# Designing a minibinder for zebrafish Ran guanine nucleotide release factor

The target is Ran guanine nucleotide release factor from Danio rerio.

Target sequence: MSRPLFGGALSAVFPSSVMDISELRQIPDNQEVFAHSQTDQSIIIELLEYQSQVQDADAARYHFEDVAGSNKAIENGTWEVRVVEQVPQSEISMQECSSAWLLSGAQLVSKFNEEAKNTVNVHQCLFRLPQFTTDILMTFNDPVFINPLSSSAAGNMEAIPWTLQDFQGVLQSLRLLDSGVFG

Starting binder: SEAREEIEEELDEFFDELEEKGGDISEEQLIALMNHFWLEQFLKYGVSKKEVYEMAIEVAERRGESFENILEKIKNIYKKMQ

The predicted pose of the binder on its target:
Amino acid sequence: MSRPLFGGALSAVFPSSVMDISELRQIPDNQEVFAHSQTDQSIIIELLEYQSQVQDADAARYHFEDVAGSNKAIENGTWEVRVVEQVPQSEISMQECSSAWLLSGAQLVSKFNEEAKNTVNVHQCLFRLPQFTTDILMTFNDPVFINPLSSSAAGNMEAIPWTLQDFQGVLQSLRLLDSGVFG
Amino acid sequence: SEAREEIEEELDEFFDELEEKGGDISEEQLIALMNHFWLEQFLKYGVSKKEVYEMAIEVAERRGESFENILEKIKNIYKKMQ
């Protein structure tokens, strides 16, 4: 389902079972937040300042590690980057970008319950738009089955979770409709 | 702890937003919002989902009668987690 982003300046096609969190609570103006209606999964789109000091191949890792919330999470747990790959330009609709990068990683531990490990797989697509001084970051948060004492996954046996392929469809569909959003 | 205090402050802000929208929220919508809120706190502080729900119940209980319908829904969701 195609959805307008940032007042219609961008658009992307989302899988089924999507709920726009901004309809229910306040979200920062530079973010769009979508949750799976039945699982703990989310997809976040962020408009960030272009980091000109960072080489294209390193920028996805930079953004993954440098977000203020990530700094606190790094102190309380382990972040892991597993793979970073360039997304071919032919596979994306955002032709205005100079490059696109897909990072896969994870957040691995709970501070309050060291005996029960919590894992959130994280996939990020970074679109670099130097002509607009913008880095666009799309994040798929994919919590793995967390300790059976928290049985939300068991209660959703009929739920069909989003897959990495679903996220790849979203990132491939991202399109710029009005560059005035950057200005 | 400092993390707990910060989480409780953010819960109060979240609950203020729910009241401003009239508090007419379905259980499905509340589950999605609570899951997203938990994920934010997990990424910041490493707190478990169960702990966030326990804090949420405590904070909601302090808000009084105007919040009773939401509090009841949070409690029902928490019971199903156990």

Every structure and binding outcome here is computed, not measured.

## Step 1: Glu17Tyr, Leu39Met, Lys44Tyr

What do two tyrosines and a methionine do? They are predicted to destabilize the complex, so the starting binder remains the baseline. Tyr44 adds contact with target Asn71 and Lys72, and Met39 trades target Asn141 for Pro143. Tyr17 gives up glutamate's salt bridge to target Arg25 and hydrogen bond to the Gln26 backbone, which may outweigh the added packing.

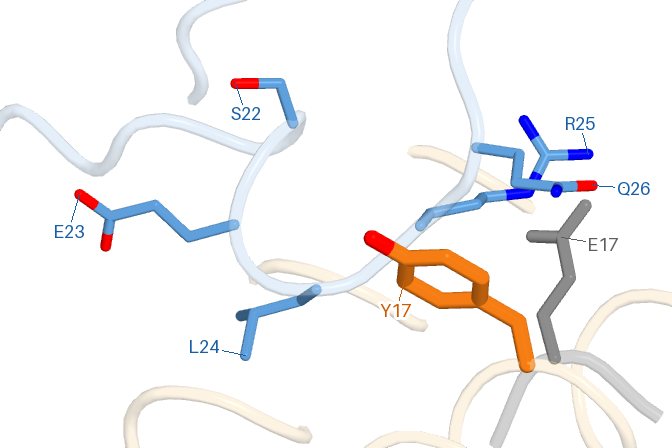
Glu17Tyr near target Arg25 and Gln26, with the old side chain gray, the new one orange and target residues blue. Throughout, dashed lines are the polar contacts of just the one model drawn; some don't hold up in repeat predictions, and the text doesn't count them.

## Step 2: Gln29Met, Leu39Asn

Can two helix 2 positions exchange polarity? The pair is predicted to destabilize the complex severely and is dropped. Gln29 lay against target Met19 and Leu24, and Leu39 against target Asn141. The variant cannot be placed reliably, leaving no new contacts to interpret.

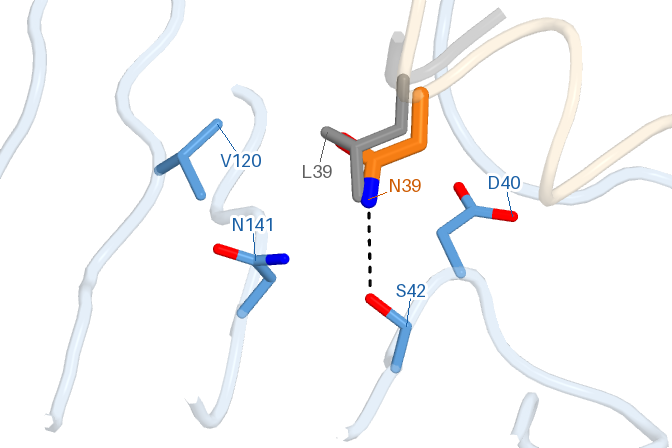
Leu39Asn with target Asp40, Ser42, Val120 and Asn141.

## Step 3: Asn35His, Leu43Gly, Met81Tyr

What about adding two rings and removing a side chain? This is predicted to destabilize the complex, and the baseline stands. His35 extends asparagine's hydrogen bonding around target Asp40, and Tyr81 newly reaches target Leu149 and Ser152 through Ala154. Gly43 loses leucine's packing against target Gln107 and may also loosen helix 2.

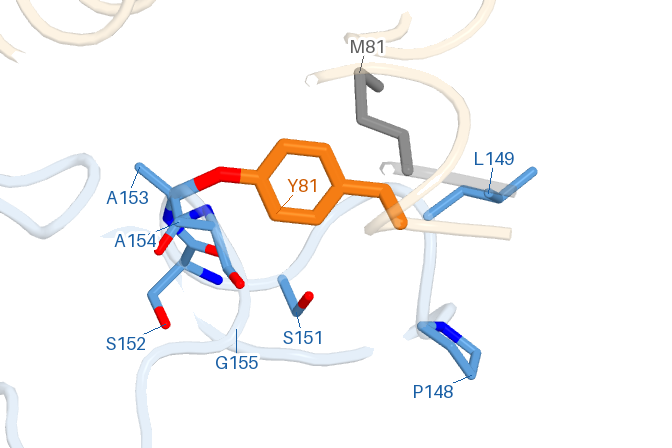
Met81Tyr beside target Leu149, Ser152, Ala153 and Ala154.

## Step 4: Ile7Met, Glu40Tyr, Glu51Ile

How does a less acidic binder fare? The set is predicted to destabilize the complex and is discarded. Position 7 stays off the interface, Ile51 settles against target Phe112, and Tyr40 loses a salt bridge to target Arg25. No single cause can be assigned.

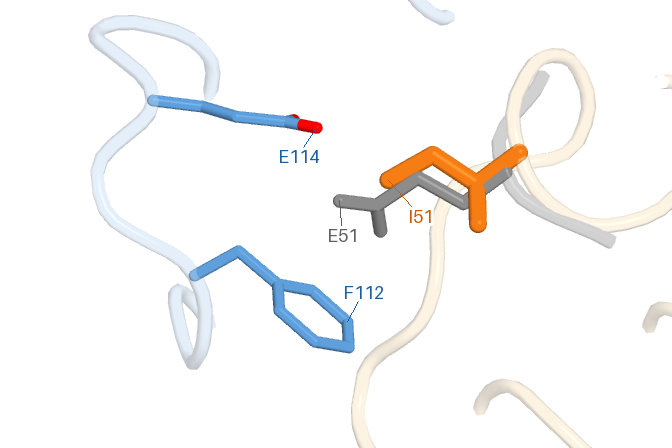
Glu51Ile near target Phe112 and Glu114.

## Step 5: Lys21Met, Gln29Val

Do nonpolar replacements suit these positions? They are predicted to destabilize the complex, and neither is kept. Lys21 hydrogen-bonded to the target's Glu23 backbone, and both original residues rested against target Leu24. The binder shifts and their replacements only graze Leu24, suggesting a poorer fit despite greater hydrophobicity.

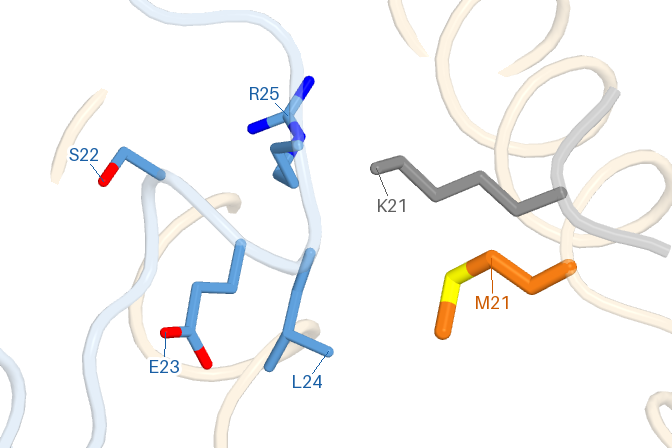
Lys21Met alongside target Ser22 through Arg25.

## Step 6: Gly46Asn, Val47Ile

Does a bulkier binder loop matter? Predicted stability is about the same, so the baseline holds. Asn46 turns glycine's faint contacts into packing against target Ile74 and Val109 and a hydrogen bond to Gln107, while position 47 remains peripheral. The binder moves and loses contacts elsewhere, possibly cancelling the gain.

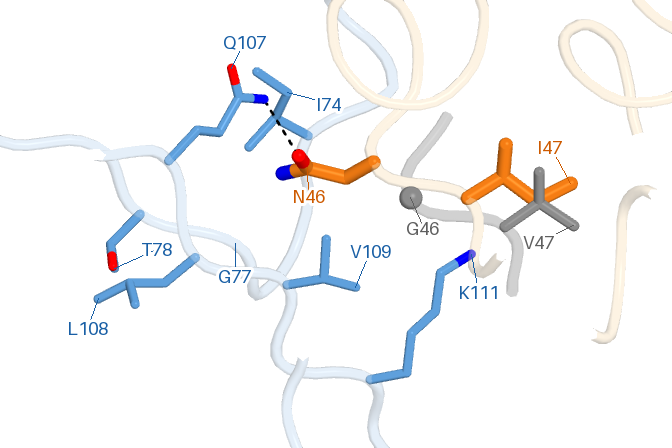
Gly46Asn and Val47Ile with target Ile74, Gln107, Val109 and Lys111.

## Step 7: His36Phe, Glu40Gln

What happens with phenylalanine and glutamine in helix 2? They are predicted to stabilize the complex greatly and become the new baseline. His36 only brushed the target, whereas Phe36 sits against its strand residues Val33, Ser42 and Ile44. Gln40 surrenders the salt bridge to target Arg25. A nonpolar ring covering a largely hydrophobic patch is the likely explanation, although neither substitution is tested alone.

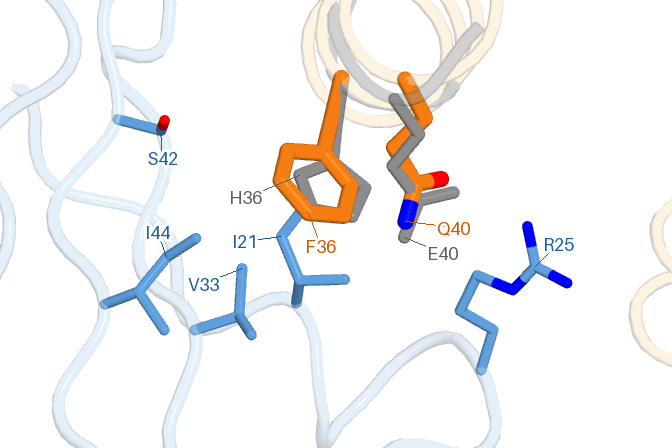
His36Phe and Glu40Gln with target Ile21, Arg25, Val33, Ser42 and Ile44.

## Step 8: Phe14Ile, Ile31Arg, Lys80Arg

How do an isoleucine and two arginines compare? They are predicted to stabilize the complex, and all three join the baseline. Arg31 hydrogen-bonds to the target's Ser37 backbone, which isoleucine's side chain cannot do. Ile14 preserves contact with target Arg25, which gains a salt bridge to binder Glu10. Arg80 has no lasting target contact. The new polar interactions may account for the gain.

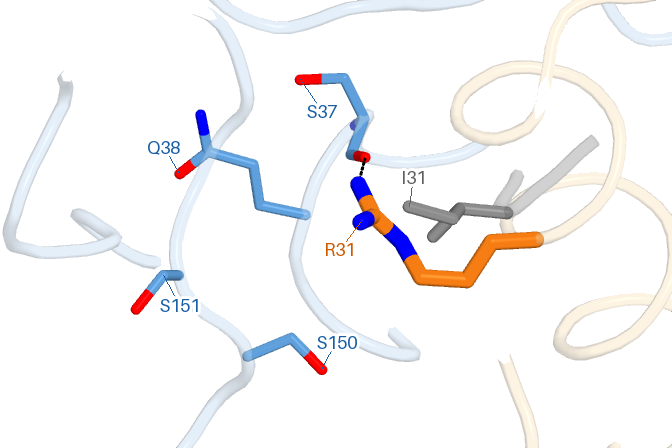
Ile31Arg beside target Ser37 and Gln38.

## Step 9: Arg31Gln, Phe42Lys, Lys44His

What if positive charge moves along helix 2? Predicted stability hardly changes, and the baseline stays. Gln31 loses the bond to the target's Ser37 backbone. Lys42 gives up phenylalanine's contact with target Val109 but keeps Val120 and hydrogen-bonds to Asn118, while His44 bonds backbone to backbone with target Ala73. These exchanges appear to balance.

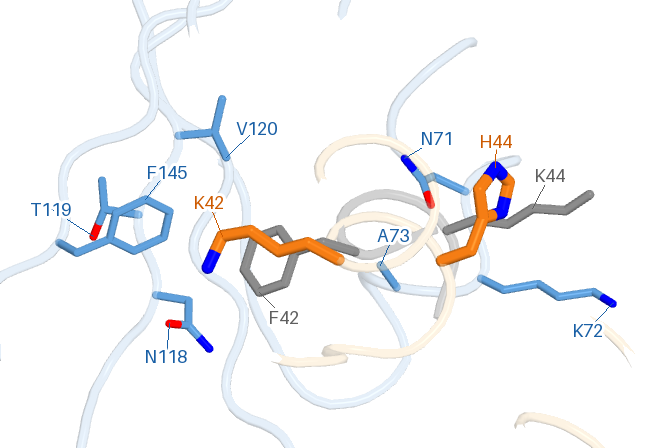
Phe42Lys and Lys44His with target Ala73, Asn118, Val120 and Phe145.

## Step 10: Arg31Ile, Leu43Met

What does restoring Ile31 alongside a methionine do? The complex is predicted to be about as stable, and neither is adopted. The hydrogen bond to target Ser37 disappears and the binder shifts. Met43 retains leucine's contacts with target Gln107 and Val120, and its backbone bonds to Gln107, perhaps compensating.

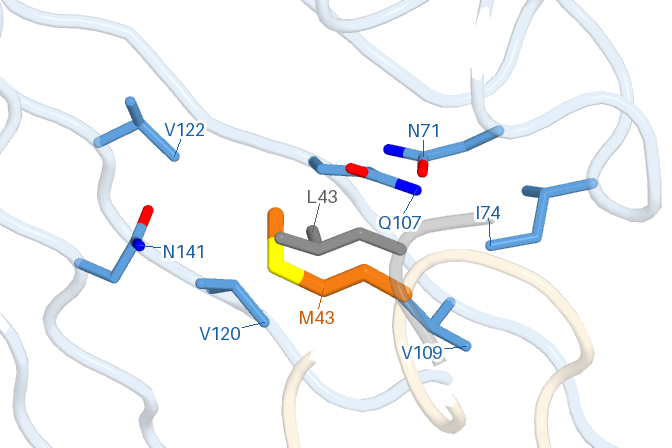
Leu43Met among target Gln107, Val109, Val120 and Val122.

## Step 11: Lys21Asp, Glu28Tyr

How does a charge reversal combine with a tyrosine? The pair is predicted to destabilize the complex slightly and is set aside. Tyr28 keeps contact with target Met19 and adds a hydrogen bond to Ser37. The short Asp21 cannot replace lysine as a donor to the target's Glu23 backbone, a plausible cost.

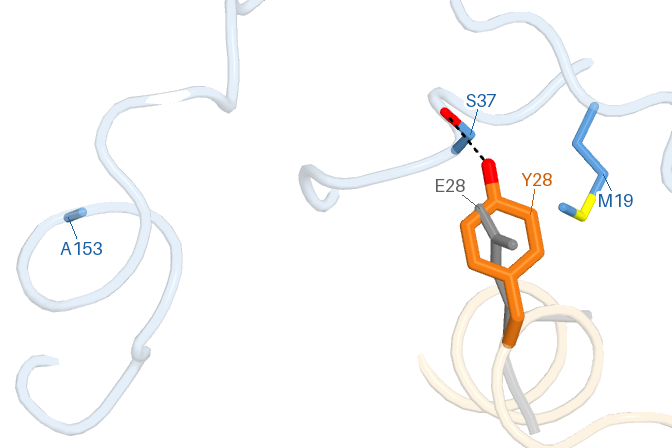
Glu28Tyr near target Met19, Ser37 and Ala153.

## Step 12: Glu6Ile, Glu17Tyr, Leu39Thr

How does Tyr17 fare in different company? The prediction is that this set probably destabilizes the complex, so the baseline remains. Position 6 has no stable contact either way. Tyr17 again loses the bonds to target Arg25 and Gln26, while Thr39 forfeits leucine's packing against target Val120, Asn141 and Pro143. Either loss could matter.

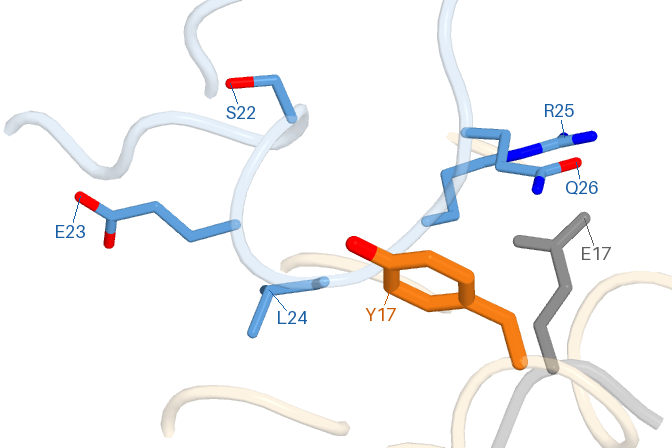
Glu17Tyr beside target Leu24, Arg25 and Gln26.

## Step 13: Glu17Gln, Leu43Met

What about pairing Met43 with an amide at position 17? This is predicted to stabilize the complex slightly, and both enter the baseline. Gln17 loses the salt bridge to target Arg25 but, unlike tyrosine, keeps the hydrogen bond to the Gln26 backbone, suggesting that this bond matters more. Met43 contacts target Gln107 and Val120 as leucine did. The contacts do not explain the small gain.

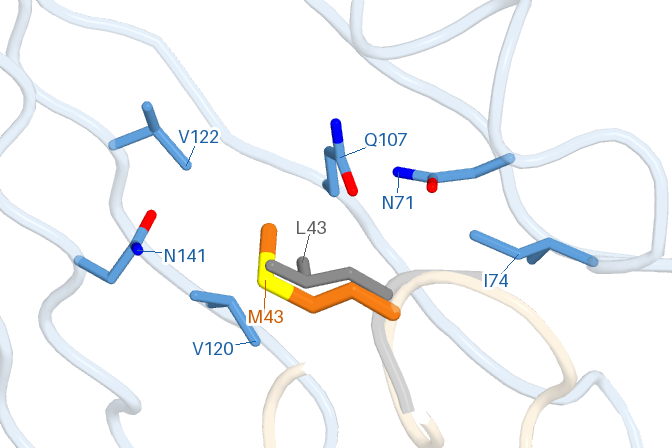
Leu43Met with target Gln107, Val120 and Asn141.

## Step 14: Gln17Glu, Phe42Leu, Ala60Leu

What follows from restoring Glu17 and adding two leucines? Predicted stability is essentially unchanged, and the baseline is retained. Glu17 regains its salt bridge to target Arg25 as binder Glu10 loses its own. Leu42 keeps target Val109 but releases Asn118, Val120 and Phe145, with little apparent net cost. Position 60 stays off the interface.

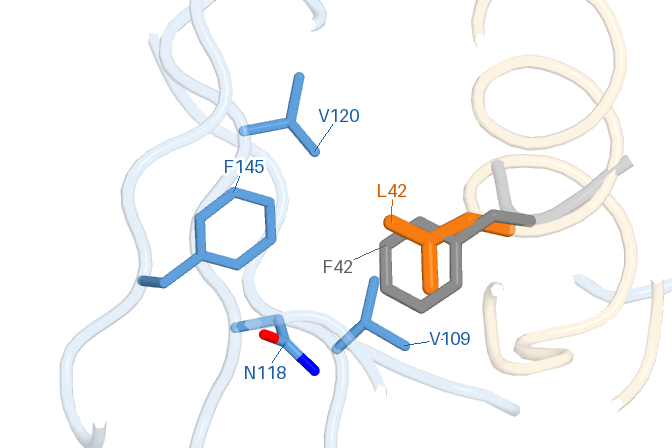
Phe42Leu with target Val109, Asn118, Val120 and Phe145.

## Step 15: Gln29Phe, Phe42Val

Can a ring move from position 42 to 29? The exchange is predicted to destabilize the complex sharply and is rejected. Phe29 trades target Leu24 for Ile21 and Glu23, and the binder shifts, losing Gln17's bond to the target's Gln26 backbone. Val42 retains only target Val109, but so did the tolerated Leu42, which casts suspicion on Phe29.

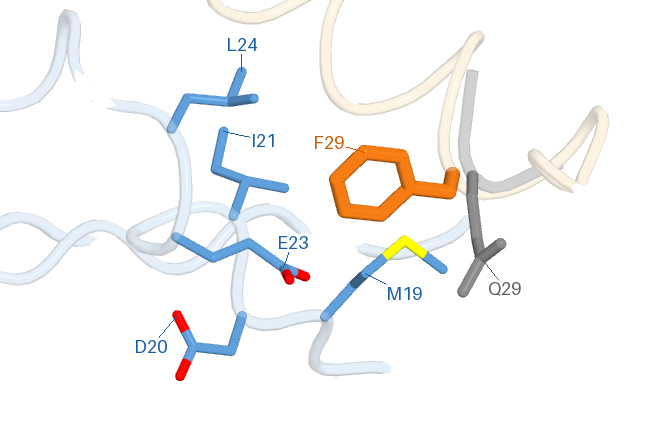
Gln29Phe near target Met19, Ile21, Glu23 and Leu24.

## Step 16: Gln17Glu, Phe36Tyr, Phe42Glu

What do two acids and a hydroxyl bring? They are predicted to destabilize the complex and are not kept. Glu17 recovers the salt bridge to target Arg25, but Tyr36 loses target Ile44, and Glu42 keeps only target Val109. Placing polar groups against these largely nonpolar patches may be the cost.

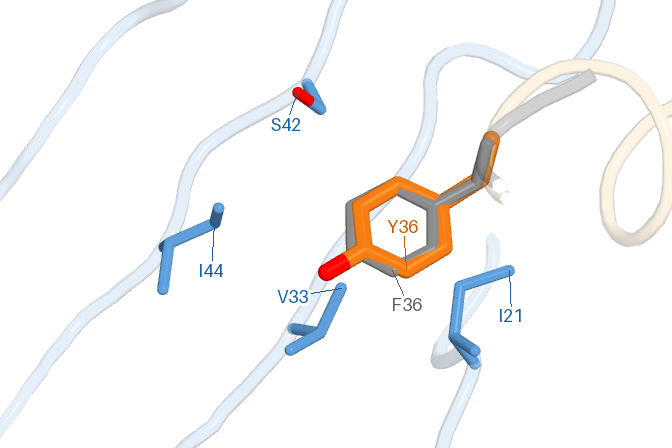
Phe36Tyr with target Ile21, Val33, Ser42 and Ile44.

## What this target wants

The best design, from step 13, carries Phe14Ile, Glu17Gln, Ile31Arg, His36Phe, Glu40Gln, Leu43Met and Lys80Arg. It is predicted to form a far more stable complex than the starting binder, with a confidently modelled interface.

Final binder: SEAREEIEEELDEIFDQLEEKGGDISEEQLRALMNFFWLQQFMKYGVSKKEVYEMAIEVAERRGESFENILEKIKNIYKRMQ

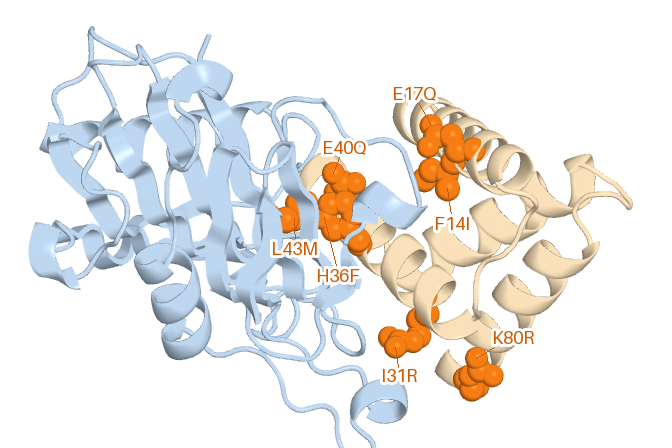
The final complex, with the target pale blue, the binder pale orange and side chains that differ from the start as orange spheres.

The predictions favor a hydrophobic face on binder helix 2: Phe36 against target Ile21, Val33, Ser42 and Ile44, Leu39 against target Pro143, and methionine or leucine at 43 against target Gln107 and Val120. Binder Phe42 extends this face, although leucine and lysine are tolerated in the combinations tried.

Around it, they favor side chains that donate hydrogen bonds to the target's backbone: binder Gln17 to Gln26, Lys21 to Glu23, and the more replaceable Arg31 to Ser37 and Gln38. Binder Glu10 and Lys49 complement the charges of target Arg25 and Asp40.

They argue against Tyr17, Gly43, Tyr36 combined with Glu42, and replacing binder Lys21, Gln29 or Leu39, though each warning comes from substitutions made together. Extra contacts at the edge do not reliably improve predicted stability when established ones are lost.